Designing a minibinder against the Pleosporaceae cell wall protein PhiA

Target sequence, PhiA: MKFTTAAVVAAAAGLATALPADAKIKDGDVFTIQTIRSGSDLQYNTWKAVQNSLVINAGEQNAACGPEPHNYASFQLNNGTLYLYTANPPQQLFVDRSGMGQGVIQYTTGAQGMARNGERRTFAVNDDGNLVFRDQTGQEIGFQACKPSLDGGYSVWLDIVTNPAGADECLGFTARAIKEENPVKCLYTTNP

Starting binder sequence: QKYFTEEEIREFFRLLKKFLGENGNGDDGDDDDFFDEDFEEVYLDMQEDPDAYRAIYESLKRR

This is the structural model for those sequences.
């Protein structure tokens, strides 16, 4: 058998042309989300998952992880559903765009049902490498970070309502997805 | 043969329920945020992937 070293592999290996990080996130990849908004205290901070919410610049996540502390959230996409990277039971994000929900983003655990007007299968990482909400028409909708939240941080909302839930301050931002090579499974905290 | 003892499985589920519910007291109620389906699914995975669940179990115990 003389084809185990097919020239295809050798042809790709040595070239110094700006190798694409194969940076495009695809289903099954595990990634973190970095917040991009120059001039703000959001800049470069990584999303956390705490008590059914997504937060930025909050304190301890207190997630149950392997032997090492893990104070950021890892995510995975599957067919438009955004998952936290967990063992079982699974933890899945939804968005509630209704008048009552105002763009809130939360996660459920296991067989728990989402809010009555919750939507899944609406998340994507676009060609620029950013996490977005993509509606039925293909329109991309971004996120905003709103205060107050846990420990003086921000909570993450879909950017559709000014000052949702009476928030004091909201800042729009770009959610850059960053692939993890050696991700760790956790279980993230919930609200009773 | 690497699997959890029955005592460890019971402890794991108690810790898991407490962690995910924060109220953790399963004796007072059933069907809070955990259905029997979730527990059966976790139980089966613990047998199929004990290393991942051992890591989570040890983390839950440290709390």
């Amino acid at each position: 058998m003389k084809f185990t070293t097919a020239a295809v592999v050798a042809a790709a290996a040595g070239l110094a042309t700006a190798l694409p990080a194969d940076a495009k996130i695809k289903d099954g990849d595990v990634f973190t989300i970095q917040t991009i908004r120059s001039g703000s205290d959001l800049q470069y901070n990584t999303w956390k998952a705490v008590q059914n919410s997504l937060v930025i610049n909050a304190g301890e996540q207190n997630a149950a992880c392997g032997p090492e502390p893990h104070n950021y959230a890892s995510f995975q996409l599957n067919n438009g559903t955004l998952y936290l990277y967990t063992a079982n039971p699974p933890q899945q994000l939804f968005v509630d765009r209704s008048g009552m929900g105002q763009g809130v983003i939360q996660y459920t655990t296991g067989a728990q049902g989402m809010a009555r007007n919750g939507e899944r299968r609406t998340f994507a990482v676009n060609d620029d490498g950013n996490l977005v909400f993509r509606d039925q028409t293909g329109q991309e909708i971004g996120f905003q970070a709103c205060k107050p939240s846990l420990d003086g941080g921000y909570s993450v909302w879909l950017d559709i309502v000014t000052n949702p839930a009476g928030a004091d301050e909201c800042l729009g931002f770009t959610a850059r997805a960053i692939k993890e090579e050696n991700p760790v499974k956790c279980l993230y905290t919930t609200n009773p | 043969q690497k699997y959890f003892t029955e005592e460890e499985i019971r402890e794991f589920f108690r810790l898991l329920k407490k962690f995910l519910g924060e109220n953790g007291n399963g004796d007072d109620g059933d069907d809070d945020d955990f259905f029997d389906e979730d527990f059966e699914e976790v139980y089966l995975d613990m047998q199929e992937d004990p290393d991942a669940y051992r890591a989570i179990y040890e983390s839950l115990k440290r709390r």

All structures and binding outcomes here are a computer model's predictions, not measurements.

1. The first variant is E41A/S59E. Binder E41, in helix 2, only grazes target N88, while S59, in helix 3, rests against target A64. Predicted binding is improved, and this becomes the working design. A41 still only grazes N88, and E59 keeps the contact with A64. The contacts do not explain the gain, and neither substitution can be credited alone.

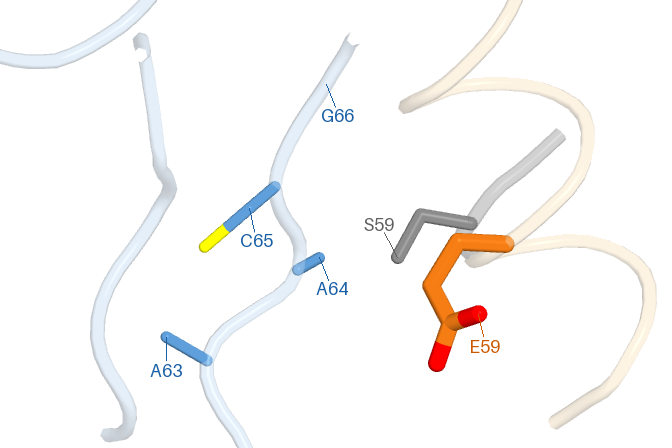
S59E beside target A63, A64, C65 and G66, with the old side chain in gray, the new one in orange and target residues in blue. Only one of the repeated predictions is pictured each time, with dashes for its possible hydrogen bonds; the text follows the consensus of the predictions, so the two can differ.

2. L16Y/E59L changes a helix 1 leucine that lies against target P89, along with the glutamate beside target A64. The variant underperforms badly in silico and is dropped. The model cannot place it reliably on the target, so there are no new contacts to read. Tyrosine may be too bulky near P89, or leucine may lose a useful polar group at position 59.

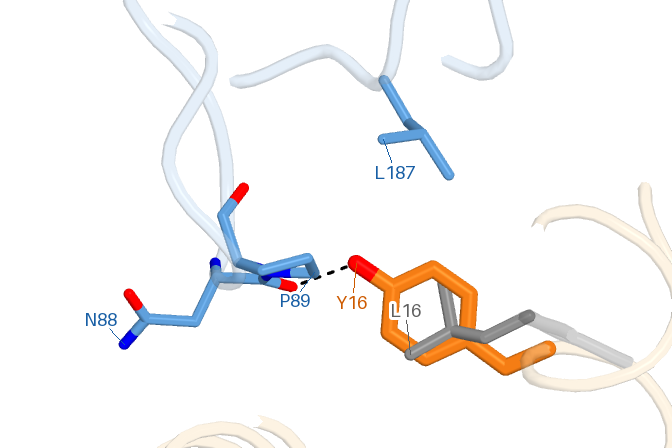
L16Y with target N88, P89 and L187.

3. L20S/I56Y replaces two aliphatic side chains. Binder L20, in helix 1, touches target P89 and T109 and hydrogen-bonds through its backbone to T190; I56, in helix 3, sits against target A64 and C65. Predicted affinity falls sharply, and the working design stands. No trustworthy bound arrangement emerges. Serine plausibly removes nonpolar packing, and tyrosine may crowd the target loop, but their effects cannot be separated.

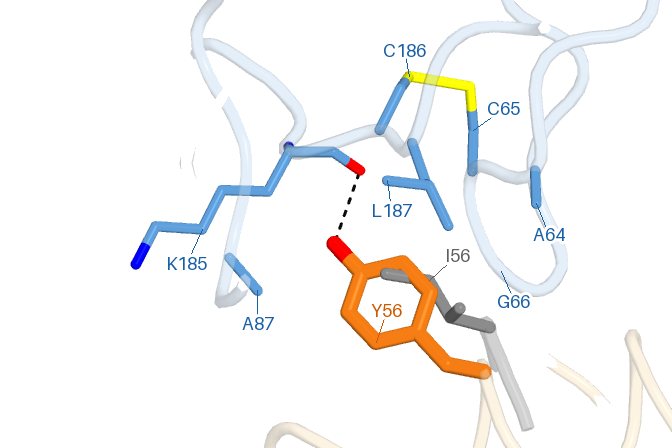
I56Y among target A64, C65, G66, A87 and K185 to L187.

4. Both substitutions in F35Y/A41G lie in helix 2, where F35 has no persistent target contact and A41 lightly brushes target N88. The pair is computed to be unfavorable and is not kept. Contacts at both positions stay much the same, although binder R63 gains packing against target A64. One possible cost lies within the binder, since glycine's flexibility tends to destabilize a helix.

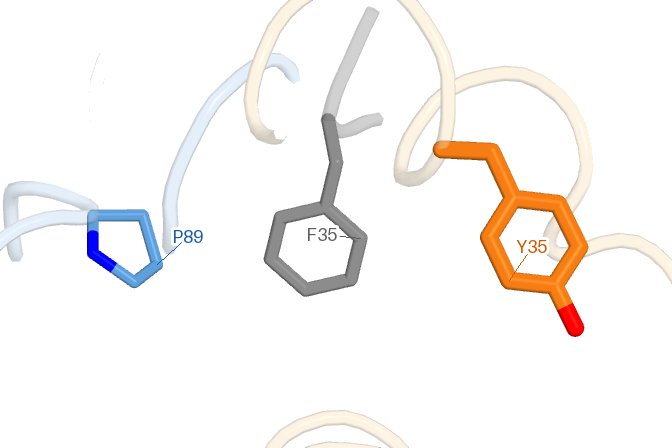
F35Y with target P89.

5. F19A/Y53F alters two aromatic residues. Binder F19, in helix 1, lies across target A64, L187, Y188 and T189, while Y53, in helix 3, touches target A87 and hydrogen-bonds to the backbone of N88. Predicted binding is greatly reduced, so neither substitution is retained. The model finds no convincing complex. Alanine lacks the ring that spanned the first patch and phenylalanine lacks tyrosine's hydrogen-bonding hydroxyl, so either loss could matter.

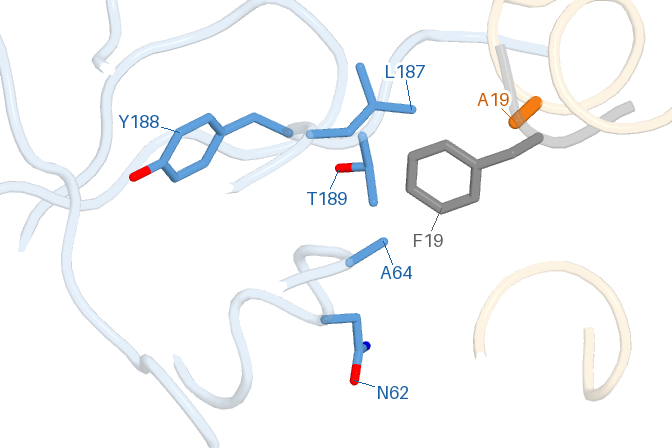
F19A with target N62, A64, L187, Y188 and T189.

6. F19H changes only the binder ring that covers target A64 and L187 to T189. Predicted affinity falls, and F19 stays. Histidine contacts target A63, A64 and L187 and adds a hydrogen bond to the L187 backbone, but it gives up Y188 and T189, and binder L16 loses target P89. The new bond apparently does not repay the loss of a larger, more hydrophobic ring.

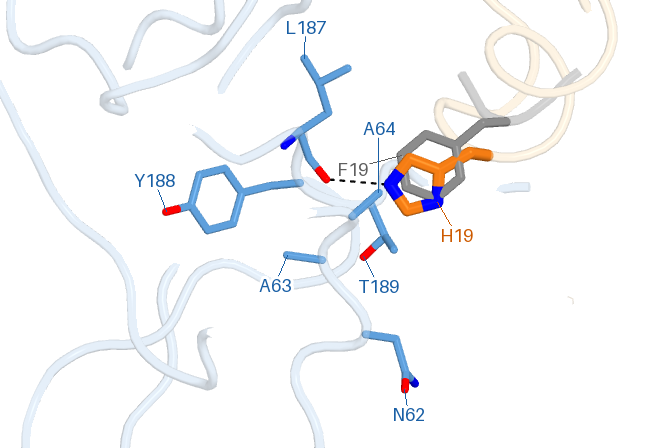
F19H with target N62 to A64 and L187 to T189.

7. D45P replaces a helix 2 aspartate that hydrogen-bonds to target N88. The substitution is computed to be strongly unfavorable and is discarded. P45 makes only glancing contact with N88, although the backbone of binder A41 now bonds to that residue and binder L16 reaches target L187. Proline probably costs twice: it removes the carboxylate, and its lack of a backbone NH can disturb the helix.

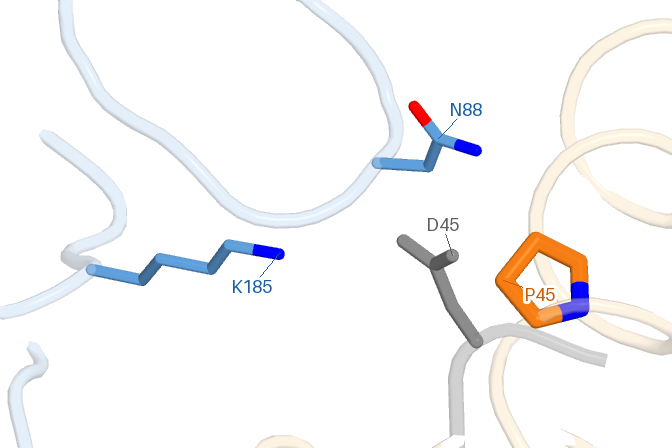
D45P with target N88 and K185.

8. Next comes N23D/F35Y. Binder N23, in a loop, hydrogen-bonds to target T190 and N191 and lies against N191 and P192, whereas F35 has no lasting target partner. This variant underperforms in silico and is set aside. D23 no longer holds the target's C-terminal tail, while Y35 picks up target A111. Aspartate lacks asparagine's side-chain hydrogen-bond donor, which may explain the loss, though F35Y also appears in variant 4 and could contribute.

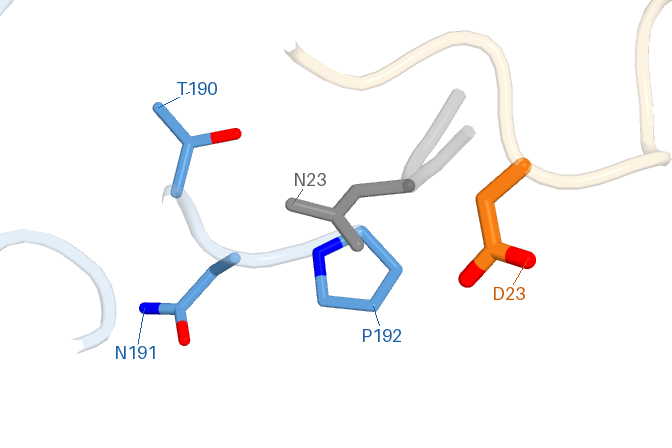
N23D with target T190, N191 and P192.

9. A52W puts a large ring in helix 3, where alanine scarcely reaches target G66, P67 and K185. Predicted affinity rises, and W52 joins the working design. Tryptophan lies against target A87, K185 and C186 and hydrogen-bonds to the K185 backbone. Elsewhere, binder L20, D38 and A41 gain packing with target L187, A111 and N88, respectively, while binder L16 and L20 lose target P89 and binder A55 loses target P67. The indole likely fills space that alanine left empty, offering both a broad surface and a hydrogen-bond donor.

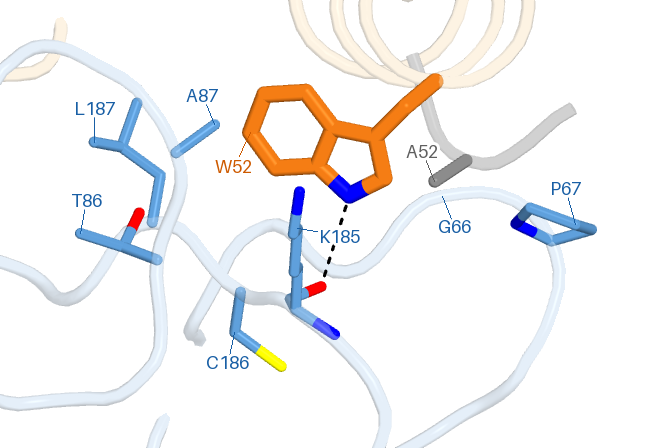
A52W among target G66, P67, T86, A87 and K185 to L187.

10. V42F/Y53M changes two neighbors of target N88. Binder V42, in helix 2, presses against it, while Y53 bonds to its backbone and touches target A87. Predicted binding is much reduced, and the working design is kept. F42 hardly meets N88, M53 has no stable target contact, and among other shifts the salt bridge from binder D49 to target K185 disappears. Phenylalanine may fit poorly in valine's space, and methionine cannot reproduce the tyrosine hydroxyl.

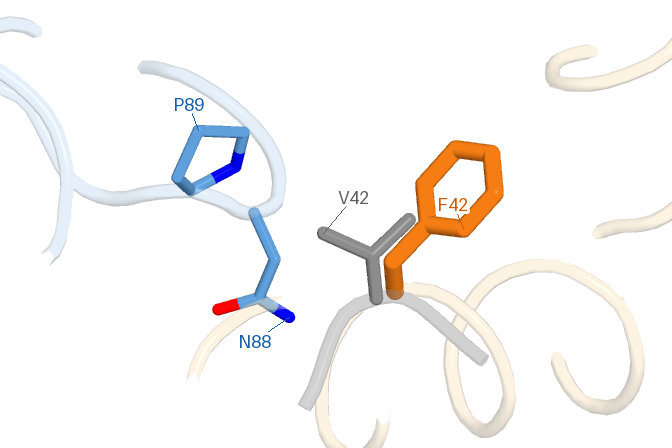
V42F with target N88 and P89.

11. L16Q introduces an amide where the binder's leucine now only skims target P89 and L187. The substitution is computed to be unfavorable, and the working design stands. Q16 hydrogen-bonds to the target N88 backbone and touches P89. Other contacts are traded: binder L20 moves from target L187 to P89, and binder A55 gains target G66 and P67, but binder F19 and E37 lose target Y188 and A111, respectively. These losses may outweigh the gains.

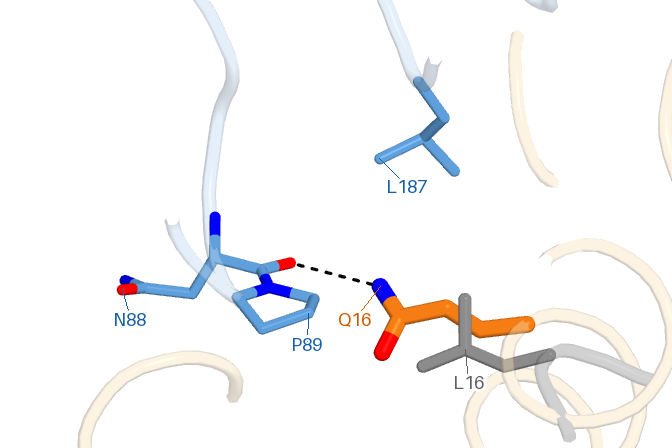
L16Q with target N88, P89 and L187.

12. L16D/Y53F places a charge at the binder position that skims target P89 and L187, and removes the hydroxyl from the tyrosine beside target A87 and N88. Predicted affinity falls steeply, and the variant is dropped. Its position on the target is too uncertain to interpret. A carboxylate near nonpolar residues could be costly to strip of water, and Y53F could forfeit the bond to the N88 backbone.

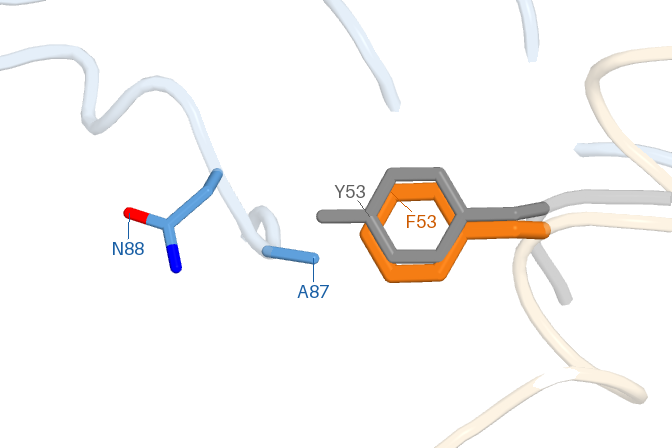
Y53F with target A87 and N88, shown with the variant laid onto the earlier design's pose.

13. L16Q/D38F pairs the glutamine near target P89 and L187 with a substitution in helix 2, where D38 touches target G110 and A111 and bonds to the A111 backbone. The variant outperforms the working design in silico, and both substitutions are carried forward. Q16 again bonds to the target N88 backbone, while F38 covers target P89, P90 and G110. Among other shifts, binder F19 gains target A63 and binder F34 gains target A111. Because L16Q alone is unfavorable on the same background, the gain points to D38F, at least alongside Q16. Aromatic rings often pack well against prolines, a likely reason here.

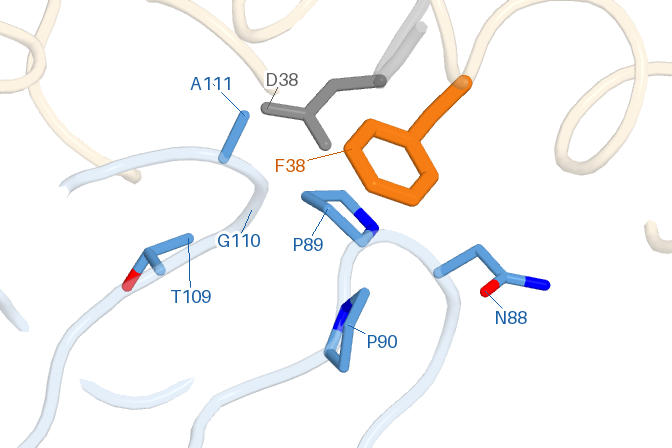
D38F with target N88 to P90 and T109 to A111.

14. E7A/E11D alters two helix 1 glutamates, neither in sustained contact with the target. Predicted binding is essentially unchanged, and the pair is not adopted. A7 and D11 likewise form no regular contacts, as expected of positions away from the interface.

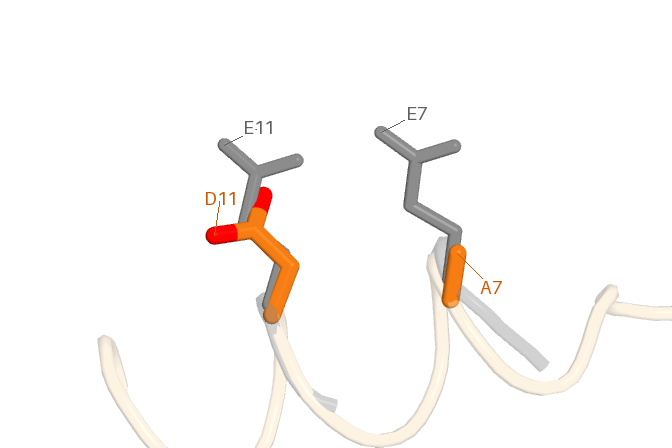
E7A/E11D, with no target residue close enough to be drawn.

15. E7A/D36T removes acidic side chains from helices 1 and 2, again at positions without a consistent target partner. The pair is computed to be highly unfavorable and is rejected. Neither new residue engages the target, yet binder F34 loses target Q112 and binder F35 loses target P89, while binder Y53 regains target A87. Variant 14 casts suspicion on D36T without isolating it. Beta-branched threonine might unsettle the helix carrying F34 and F35, but direct contacts do not explain so large a drop.

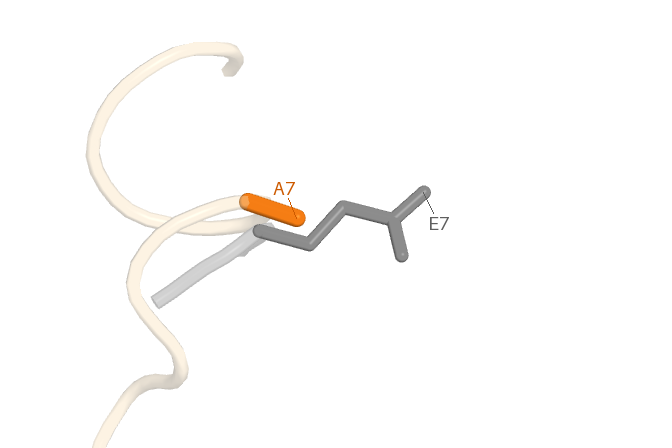
E7A, with no target residue near enough to be shown.

16. N25D/W52F changes a binder loop residue with no settled target contact, together with the tryptophan that touches target A87 and K185 and bonds to the K185 backbone. Predicted binding is reduced, so N25 and W52 remain. F52 still touches K185 but loses both the hydrogen bond and A87, which binder Y53 now contacts. This fits a preference for the larger indole and its NH, although an effect of N25D cannot be excluded.

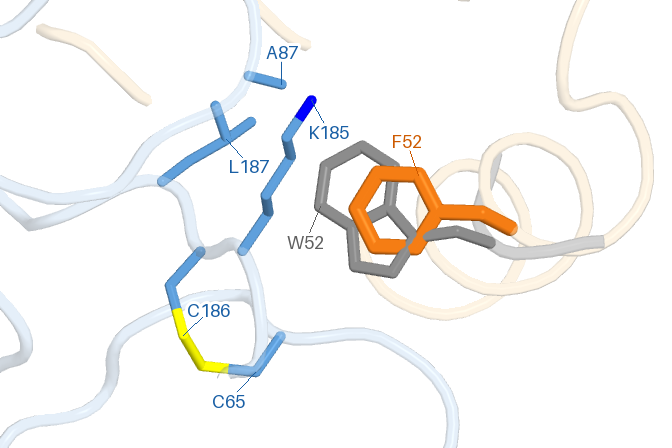
W52F with target C65, A87, K185, C186 and L187.

17. In E22L/V42T, a binder loop glutamate that makes no regular target contact becomes leucine, and the valine against target N88 becomes threonine. The variant underperforms in silico and is not kept. L22 reaches target T109 and Q112, but T42 only brushes N88. Binder F34 also loses target A111 and Q112, and binder F35 loses target P89. Leucine may displace existing packing, or the more polar threonine may suit position 42 less well.

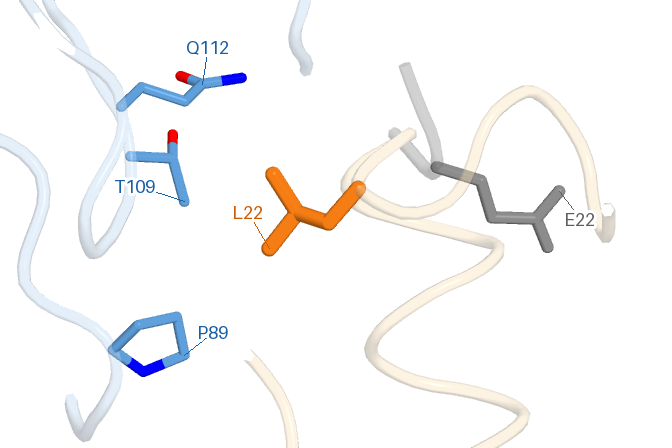
E22L with target P89, T109 and Q112.

The best design overall is variant 13, which carries L16Q/D38F/E41A/A52W/S59E. It far outperforms the starting design in silico, and its interface is predicted with confidence.

Final binder sequence: QKYFTEEEIREFFRLQKKFLGENGNGDDGDDDDFFDEFFEAVYLDMQEDPDWYRAIYEELKRR

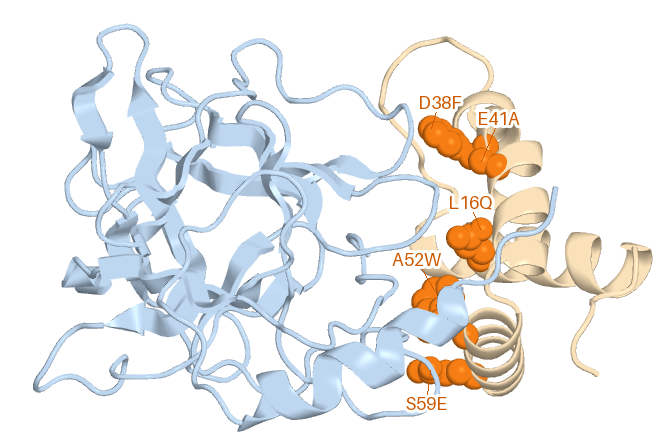
The whole final complex, with the target in pale blue, the binder in pale orange and side chains that differ from the start as orange spheres.

The predictions favor a binder that lays aromatic and aliphatic side chains across a PhiA site made mostly of loops. The clearest preferences are binder phenylalanine at 19, against target A63, A64, L187 and T189; tryptophan at 52, against target A87 and K185; and phenylalanine at 38, tested only with Q16, against target P89, P90 and G110. Binder L20, F34, F35, V42 and I56 supply further nonpolar packing, with small alanines at 41 and 55, though their individual contributions are not isolated.

Around this packing, the modelled interface uses polar side chains, often directed at the target's backbone. Binder Q16 and D45 hydrogen-bond to target N88, binder E59 and R63 bond to the backbone of the target loop from N62 to G66, and binder D49 pairs with target K185. An added hydrogen bond does not by itself raise predicted affinity, as F19H and L16Q alone show.

The predictions disfavor smaller rings at binder positions 19 and 52 and proline at 45. Paired substitutions also suggest caution with glycine at 41, threonine at 36, tyrosine or aspartate at 16, and replacement of N23, V42 or Y53. Even positions that do not touch PhiA deserve care, since they may support the side chains that do.